The surface covered by the binder is a stretch of helix and the loop that follows it, on an EthD domain-containing protein from an unclassified Arthrobacter. The binder is a helical minibinder of 81 residues. Every structure and binding outcome described here comes from computational prediction, with nothing measured.

Target sequence: MPTSIYFVQTNAVGGEDEEFNHWYDNVHLPEILQIPGFVAAQRFEFDAEATTAPAPDYRYVAVYEVEGSGAEAAAALRRAIPLLQMSETLDASRSLVLYKAITDRIVAP

Starting binder sequence: MELDDEEVRAAYILIEAMSDIAEEFIYLGSKKKWEKLREIYKEAIEFLEEQGLDPDYSDSYDYEEEEKEEAKEEILEIINQ

The two are predicted to dock like this:
């Protein structure tokens, strides 16, 4: 059960979504999951067909589940970032935020 | 003749400086500059490991912010060549 999540919002450089998603799924996620404290990840795309909500600023979200100390995971991530294989298809306007769990995991009856 | 404190100190400061740059550099989207940063960072890590030292200690290392800022300027000059 995670103690925190990294909530990562991204866009692909215009017209590059296929290459962006391929890199993210096959190179980036596996590298992040090798970082101490990062135990699971799932990616999401804005579902315009399922909602009437306005389009968000970011088309893609990655949620990384963190176990253990969030501070230690943040430090480990900061140390790992310069070693990652990055893609020019990742748009510069990304958001990366650590959120601490404030409840247990609650499931529907 | 043995590794002196100044070379070890420089490596630890470089690691911190490059971590700061990596956060900003990703936003610039330049793969060529990224690969140069990655190479320098790996060299600093490997240097410390060859000396039997823990590169992760850099986030606890006692240095002046001015020293880190000077290192950032030097790294940026190299990357932008």
């Amino acid at each position: 059960m995670p103690t925190s999540i990294y909530f990562v919002q991204t866009n692909a450089v215009g017209g590059e979504d296929e290459e962006f998603n391929h890199w993210y799924d096959n190179v980036h996620l596996p590298e992040i999951l090798q970082i101490p404290g990062f135990v699971a990840a799932q990616r999401f795309e804005f579902d315009a067909e399922a909602t009437t909500a306005p389009a968000p600023d970011y088309r893609y979200v990655a949620v990384y589940e963190v176990e253990g100390s969030g501070a230690e995971a943040a430090a480990a991530l900061r140390r790992a970032i310069p070693l990652l294989q990055m893609s020019e298809t990742l748009d510069a306007s990304r958001s990366l935020v650590l959120y601490k769990a404030i409840t247990d995991r609650i499931v529907a009856p | 003749m043995e590794l002196d404190d100044e070379e070890v100190r420089a490596a630890y400061i470089l690691i911190e400086a490059m971590s700061d740059i990596a956060e900003e550099f990703i936003y610039l989207g330049s793969k060529k500059k990224w690969e140069k940063l990655r190479e320098i960072y790996k060299e600093a890590i490997e240097f410390l490991e060859e000396q039997g030292l823990d590169p992760d200690y850099s986030d606890s290392y006692d240095y002046e912010e001015e020293e880190k800022e000077e290192a950032k300027e030097e790294i940026l000059e190299i990357i932008n060549q």

The target's helix presents R78 and R79, then the nonpolar I81, P82 and L83, and its loop runs on through M86, E88, A92 and R94. The starting binder meets this surface with its first two helices and with D56 on its third. Each step mutates the running best, initially the starting design, and is compared with it.

## Step 1: R38E+Y41L

With R38E+Y41L, both in the binder's second helix, predicted binding is much weaker. Binder R38 ordinarily lies against target L83 and hydrogen bonds to its backbone. Binder Y41 hydrogen bonds to the backbone of target R79 and rests on R79, P82 and L83. Neither glutamate nor leucine can normally donate such a bond, but the variant has no reliable pose, and this step cannot divide the blame.

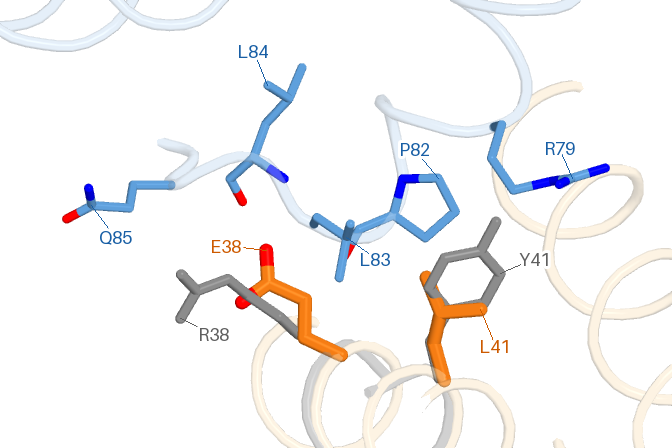
Y41L+R38E laid onto the earlier design's pose near target R79, P82 and L83, with old side chains gray, new ones orange and target residues blue. Only one of the repeated predictions is pictured each time, with dashes for its possible hydrogen bonds; the text goes by what most predictions agree on, which may be fewer bonds.

## Step 2: L28K+E35N

L28K+E35N is predicted to weaken binding greatly. Neither binder L28, in the first helix, nor E35, in the second, has a steady contact with the target, yet the variant cannot be placed with confidence. The contacts do not explain this, though a disturbance of the binder's own fold is possible.

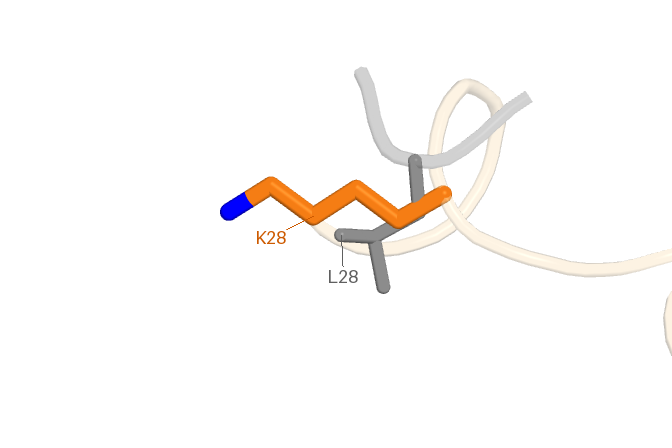
L28K, with no target residue near enough to be drawn.

## Step 3: R38E

R38E by itself leaves predicted binding far weaker. No trustworthy pose remains, so this mutation is enough to do the kind of damage seen in step 1. A likely reason is that a backbone carbonyl, such as that of target L83, suits a hydrogen bond donor like arginine and repels a carboxylate.

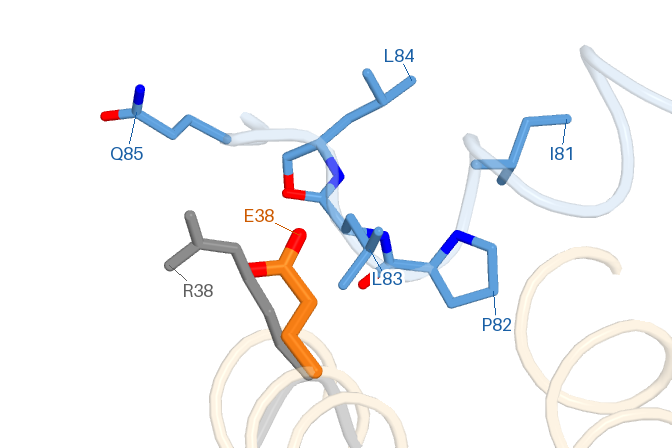
R38E laid onto the earlier design's pose, beside target P82, L83 and L84.

## Step 4: Y41W

Y41W is also predicted to weaken binding sharply. The binder's tyrosine combines a ring that covers target P82 and L83 with a hydroxyl that can reach the backbone of R79. Tryptophan is bulkier and holds its donor in a different place, so it may fit poorly, although the complex is too uncertain to show how.

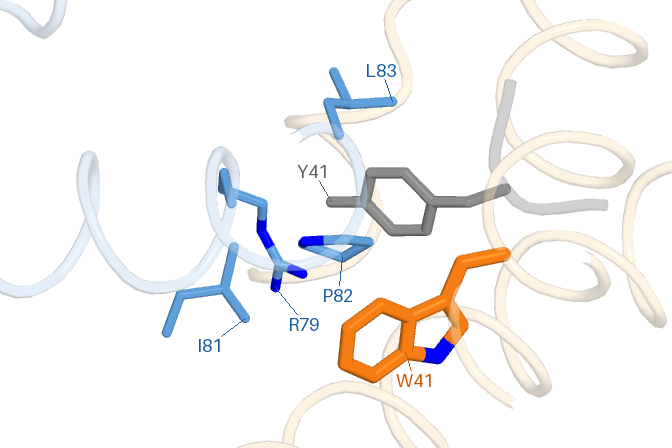
Y41W with target R79, I81, P82 and L83.

## Step 5: E23D+Y41W

Predicted binding is again much weaker with E23D+Y41W. Binder E23, in the first helix, only grazes target R78, and aspartate shortens its reach. The variant has no dependable pose, as with Y41W alone, so E23D offers no rescue and its own effect is unknown.

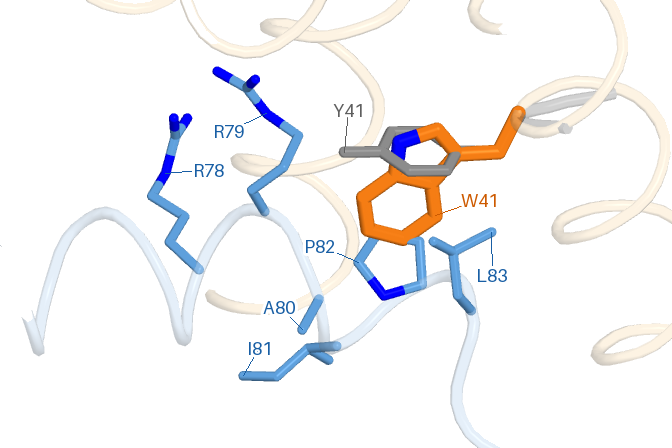
Y41W laid onto the earlier design's pose, near target R79, P82 and L83.

## Step 6: Y27K

Y27K, late in the binder's first helix, is predicted to weaken binding. Lysine touches target A92 just as tyrosine does. Elsewhere, binder A22 gains contact with target I81, while binder D56 loses its salt bridge to target R79. A flexible cation may be a poorer partner than a ring for a loop that already carries the target's positive R94.

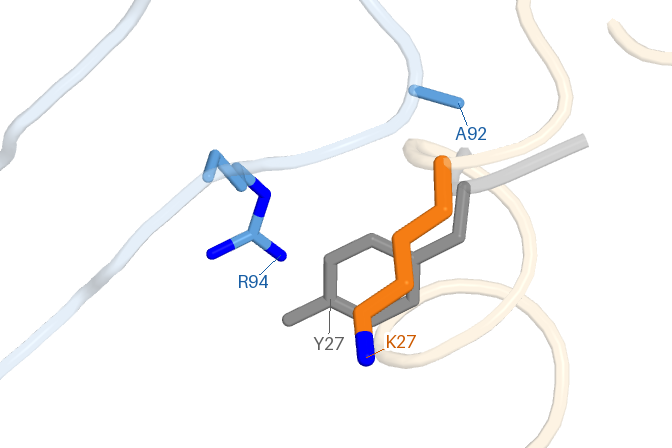
Y27K beside target A92 and R94.

## Step 7: Y41M

For Y41M, predicted binding is weaker. Methionine keeps the packing against target R79, P82 and L83 but cannot make the hydrogen bond to the R79 backbone. Binder K42 also leaves target L83, while binder A22 picks up target I81. Together with the tryptophan result, this suggests that the site wants both tyrosine's shape and its hydroxyl.

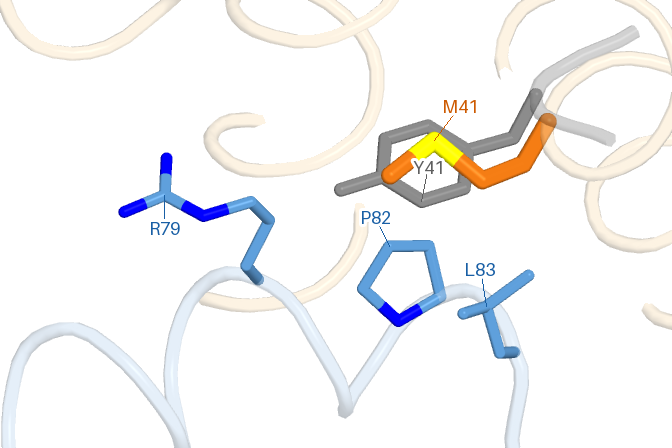
Y41M against target R79, P82 and L83.

## Step 8: G29Y

G29Y makes predicted binding weaker. Binder G29 sits in the loop between the first two helices and has no lasting contact with the target. With tyrosine there, the binder's placement becomes uncertain. A large, rigid ring may be awkward in this turn, but no contact confirms that.

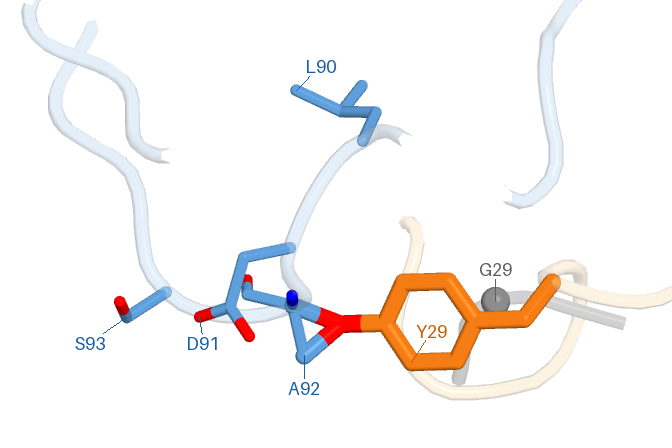
G29Y near target L90, D91, A92 and S93.

## Step 9: R38Q

R38Q leaves predicted binding about the same. Glutamine gives up arginine's packing on target L83 but hydrogen bonds to the backbone of P82, L83 and L84, and binder E23 adds a backbone hydrogen bond with target R94. Since glutamine is tolerated and glutamate is not, the position seems to need a donor more than a positive charge. The starting design remains the running best.

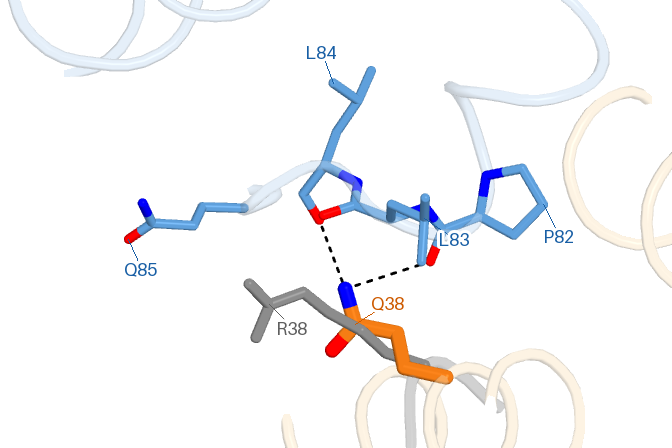
R38Q with target P82, L83, L84 and Q85.

## Step 10: G29M+I45M

With G29M+I45M, predicted binding is stronger. In the binder's second helix, I45 only brushes target R79, whereas the longer, unbranched M45 settles against L83, a natural nonpolar partner. Binder M29, like the glycine before it, makes no steady contact.

The interface also shifts. Binder A22 meets target I81, binder E24 forms a backbone hydrogen bond with target R94, and binder Y27 moves from target A92 to V8. Binder I26 stops packing on target R94, and binder K31 loses its backbone hydrogen bond with target E88. The new contact at L83 is a plausible source of the gain, but neither mutation is tested alone. Both are carried into the new running best.

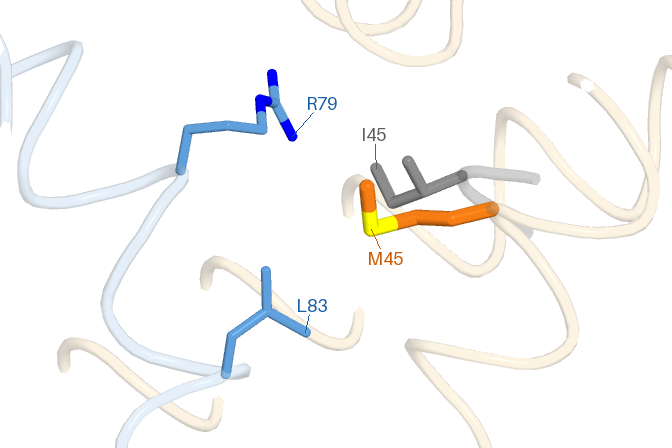
I45M beside target R79 and L83.

## Step 11: W34Q

W34Q, early in the binder's second helix, is predicted to strengthen binding. In the running best, tryptophan lies on target I81 and M86 and hydrogen bonds to the backbone of L84. Glutamine stays against M86 and bonds to the backbone of that residue instead.

Binder R38 now bonds to the target's L84 backbone, and binder E23 reaches target I81. Binder E24 and I26 lose backbone hydrogen bonds with target R94, and binder Y27 leaves target V8. A slimmer polar side chain may let the binder sit more comfortably along the loop's exposed backbone. W34Q joins the running best.

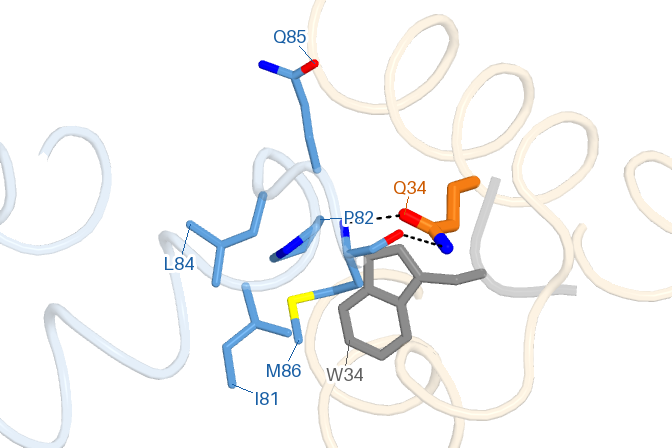
W34Q among target I81, L84 and M86.

## Step 12: E16M+M18L

E16M+M18L, in the binder's first helix, is predicted to weaken binding severely. Binder E16 forms a salt bridge with target R78, while M16 finds no stable partner. Binder position 18 only skims target P82 as either methionine or leucine.

Binder S19 and D20 lose their hold on target R78 too. New contacts, from binder E23 to target R94 and from binder L37 to target P82, do not compensate. Losing the grip on R78 is the likeliest cause, although M18L may contribute.

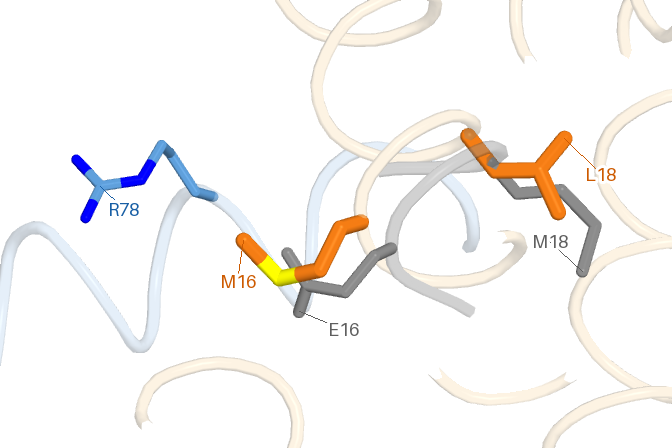
E16M+M18L with target R78.

## Step 13: D56Q

Predicted binding is essentially unchanged by D56Q, in the binder's third helix. The aspartate's salt bridge with target R79 gives way to simple packing of glutamine on the same residue. Binder D59 also pairs with that arginine in the running best, which may make one charge dispensable. The mutation is not kept.

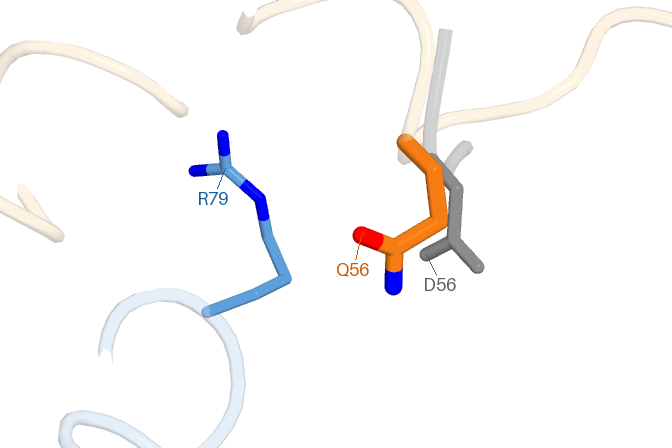
D56Q beside target R79.

## Step 14: D59E

D59E makes little difference to predicted binding. The longer acid, also in the binder's third helix, moves its salt bridge from target R79 to R78. This looks like an even trade between neighboring arginines, and the running best keeps D59.

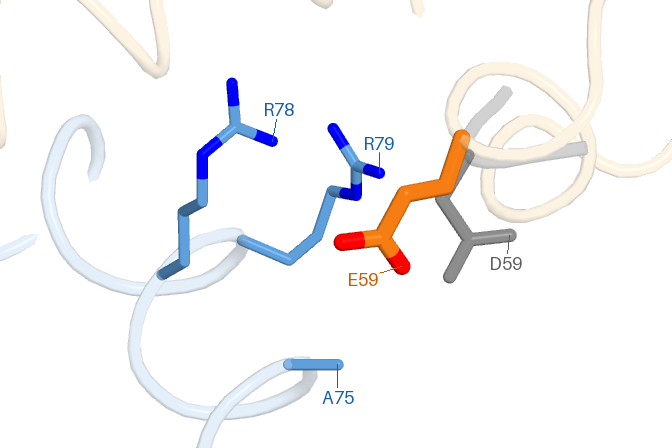
D59E with target A75, R78 and R79.

## Step 15: S30K+Q34W

Under S30K+Q34W, predicted binding is far weaker. Binder S30, in the loop after the first helix, hardly touches target E88, while binder Q34 packs on target M86 and bonds to its backbone. The variant yields no credible pose. Restoring tryptophan undoes step 11, but earlier designs dock with W34, so the lysine or the combination may account for the size of the loss.

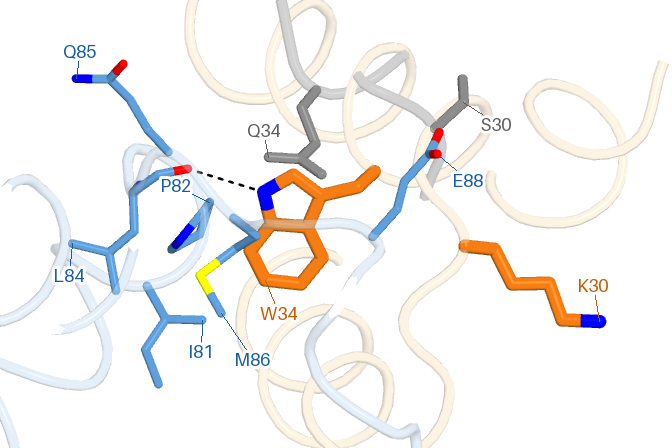
Q34W+S30K near target L84, M86 and E88.

## Step 16: S19I

S19I is predicted to strengthen binding. In the binder's first helix, serine contacts only target R78, while isoleucine packs on both R78 and R79. Binder E23 loses its contact with target I81. Arginine has a nonpolar stem beneath its charged tip, and isoleucine probably covers the two stems while leaving the tips free for the binder's acids. The mutation is carried forward.

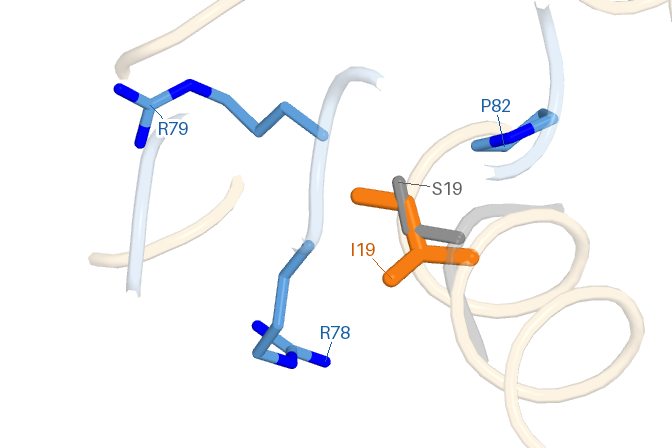
S19I against target R78, R79 and P82.

## The final design

The best design overall carries S19I+G29M+W34Q+I45M. Its predicted binding is much stronger than that of the starting design, and its interface is modelled with confidence.

Final binder sequence: MELDDEEVRAAYILIEAMIDIAEEFIYLMSKKKQEKLREIYKEAMEFLEEQGLDPDYSDSYDYEEEEKEEAKEEILEIINQ

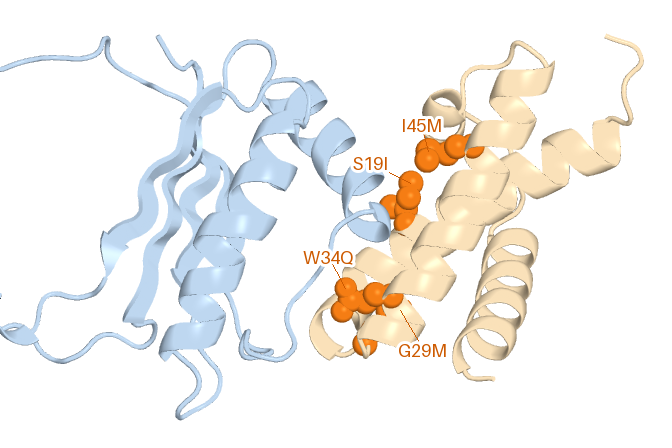
The final complex, with the target pale blue, the binder pale orange and the side chains that differ from the start as orange spheres.

## What this target wants

At target R78 and R79, the predictions favor acids around a nonpolar side chain. Binder E16, D20 and E23 pair with R78, D56 with R79, and D59 with both, while I19 packs against the two arginines. Positions 56 and 59 have some latitude, accepting glutamine and glutamate respectively.

At target I81, P82 and L83, they favor nonpolar cover, supplied by binder A22, I26, Y41 and M45 with help from R38 and K42. The target's exposed backbone calls for well-placed donors: tyrosine at binder position 41, arginine or glutamine at 38, and glutamine at 34. Binder Y27 completes the interface against target M86, L90 and R94.

The predictions argue against glutamate at binder position 38, tryptophan or methionine at 41, lysine at 27 and tyrosine at 29, and probably against removing the acid at 16. Even binder positions with no steady target contact call for care, as L28K+E35N shows.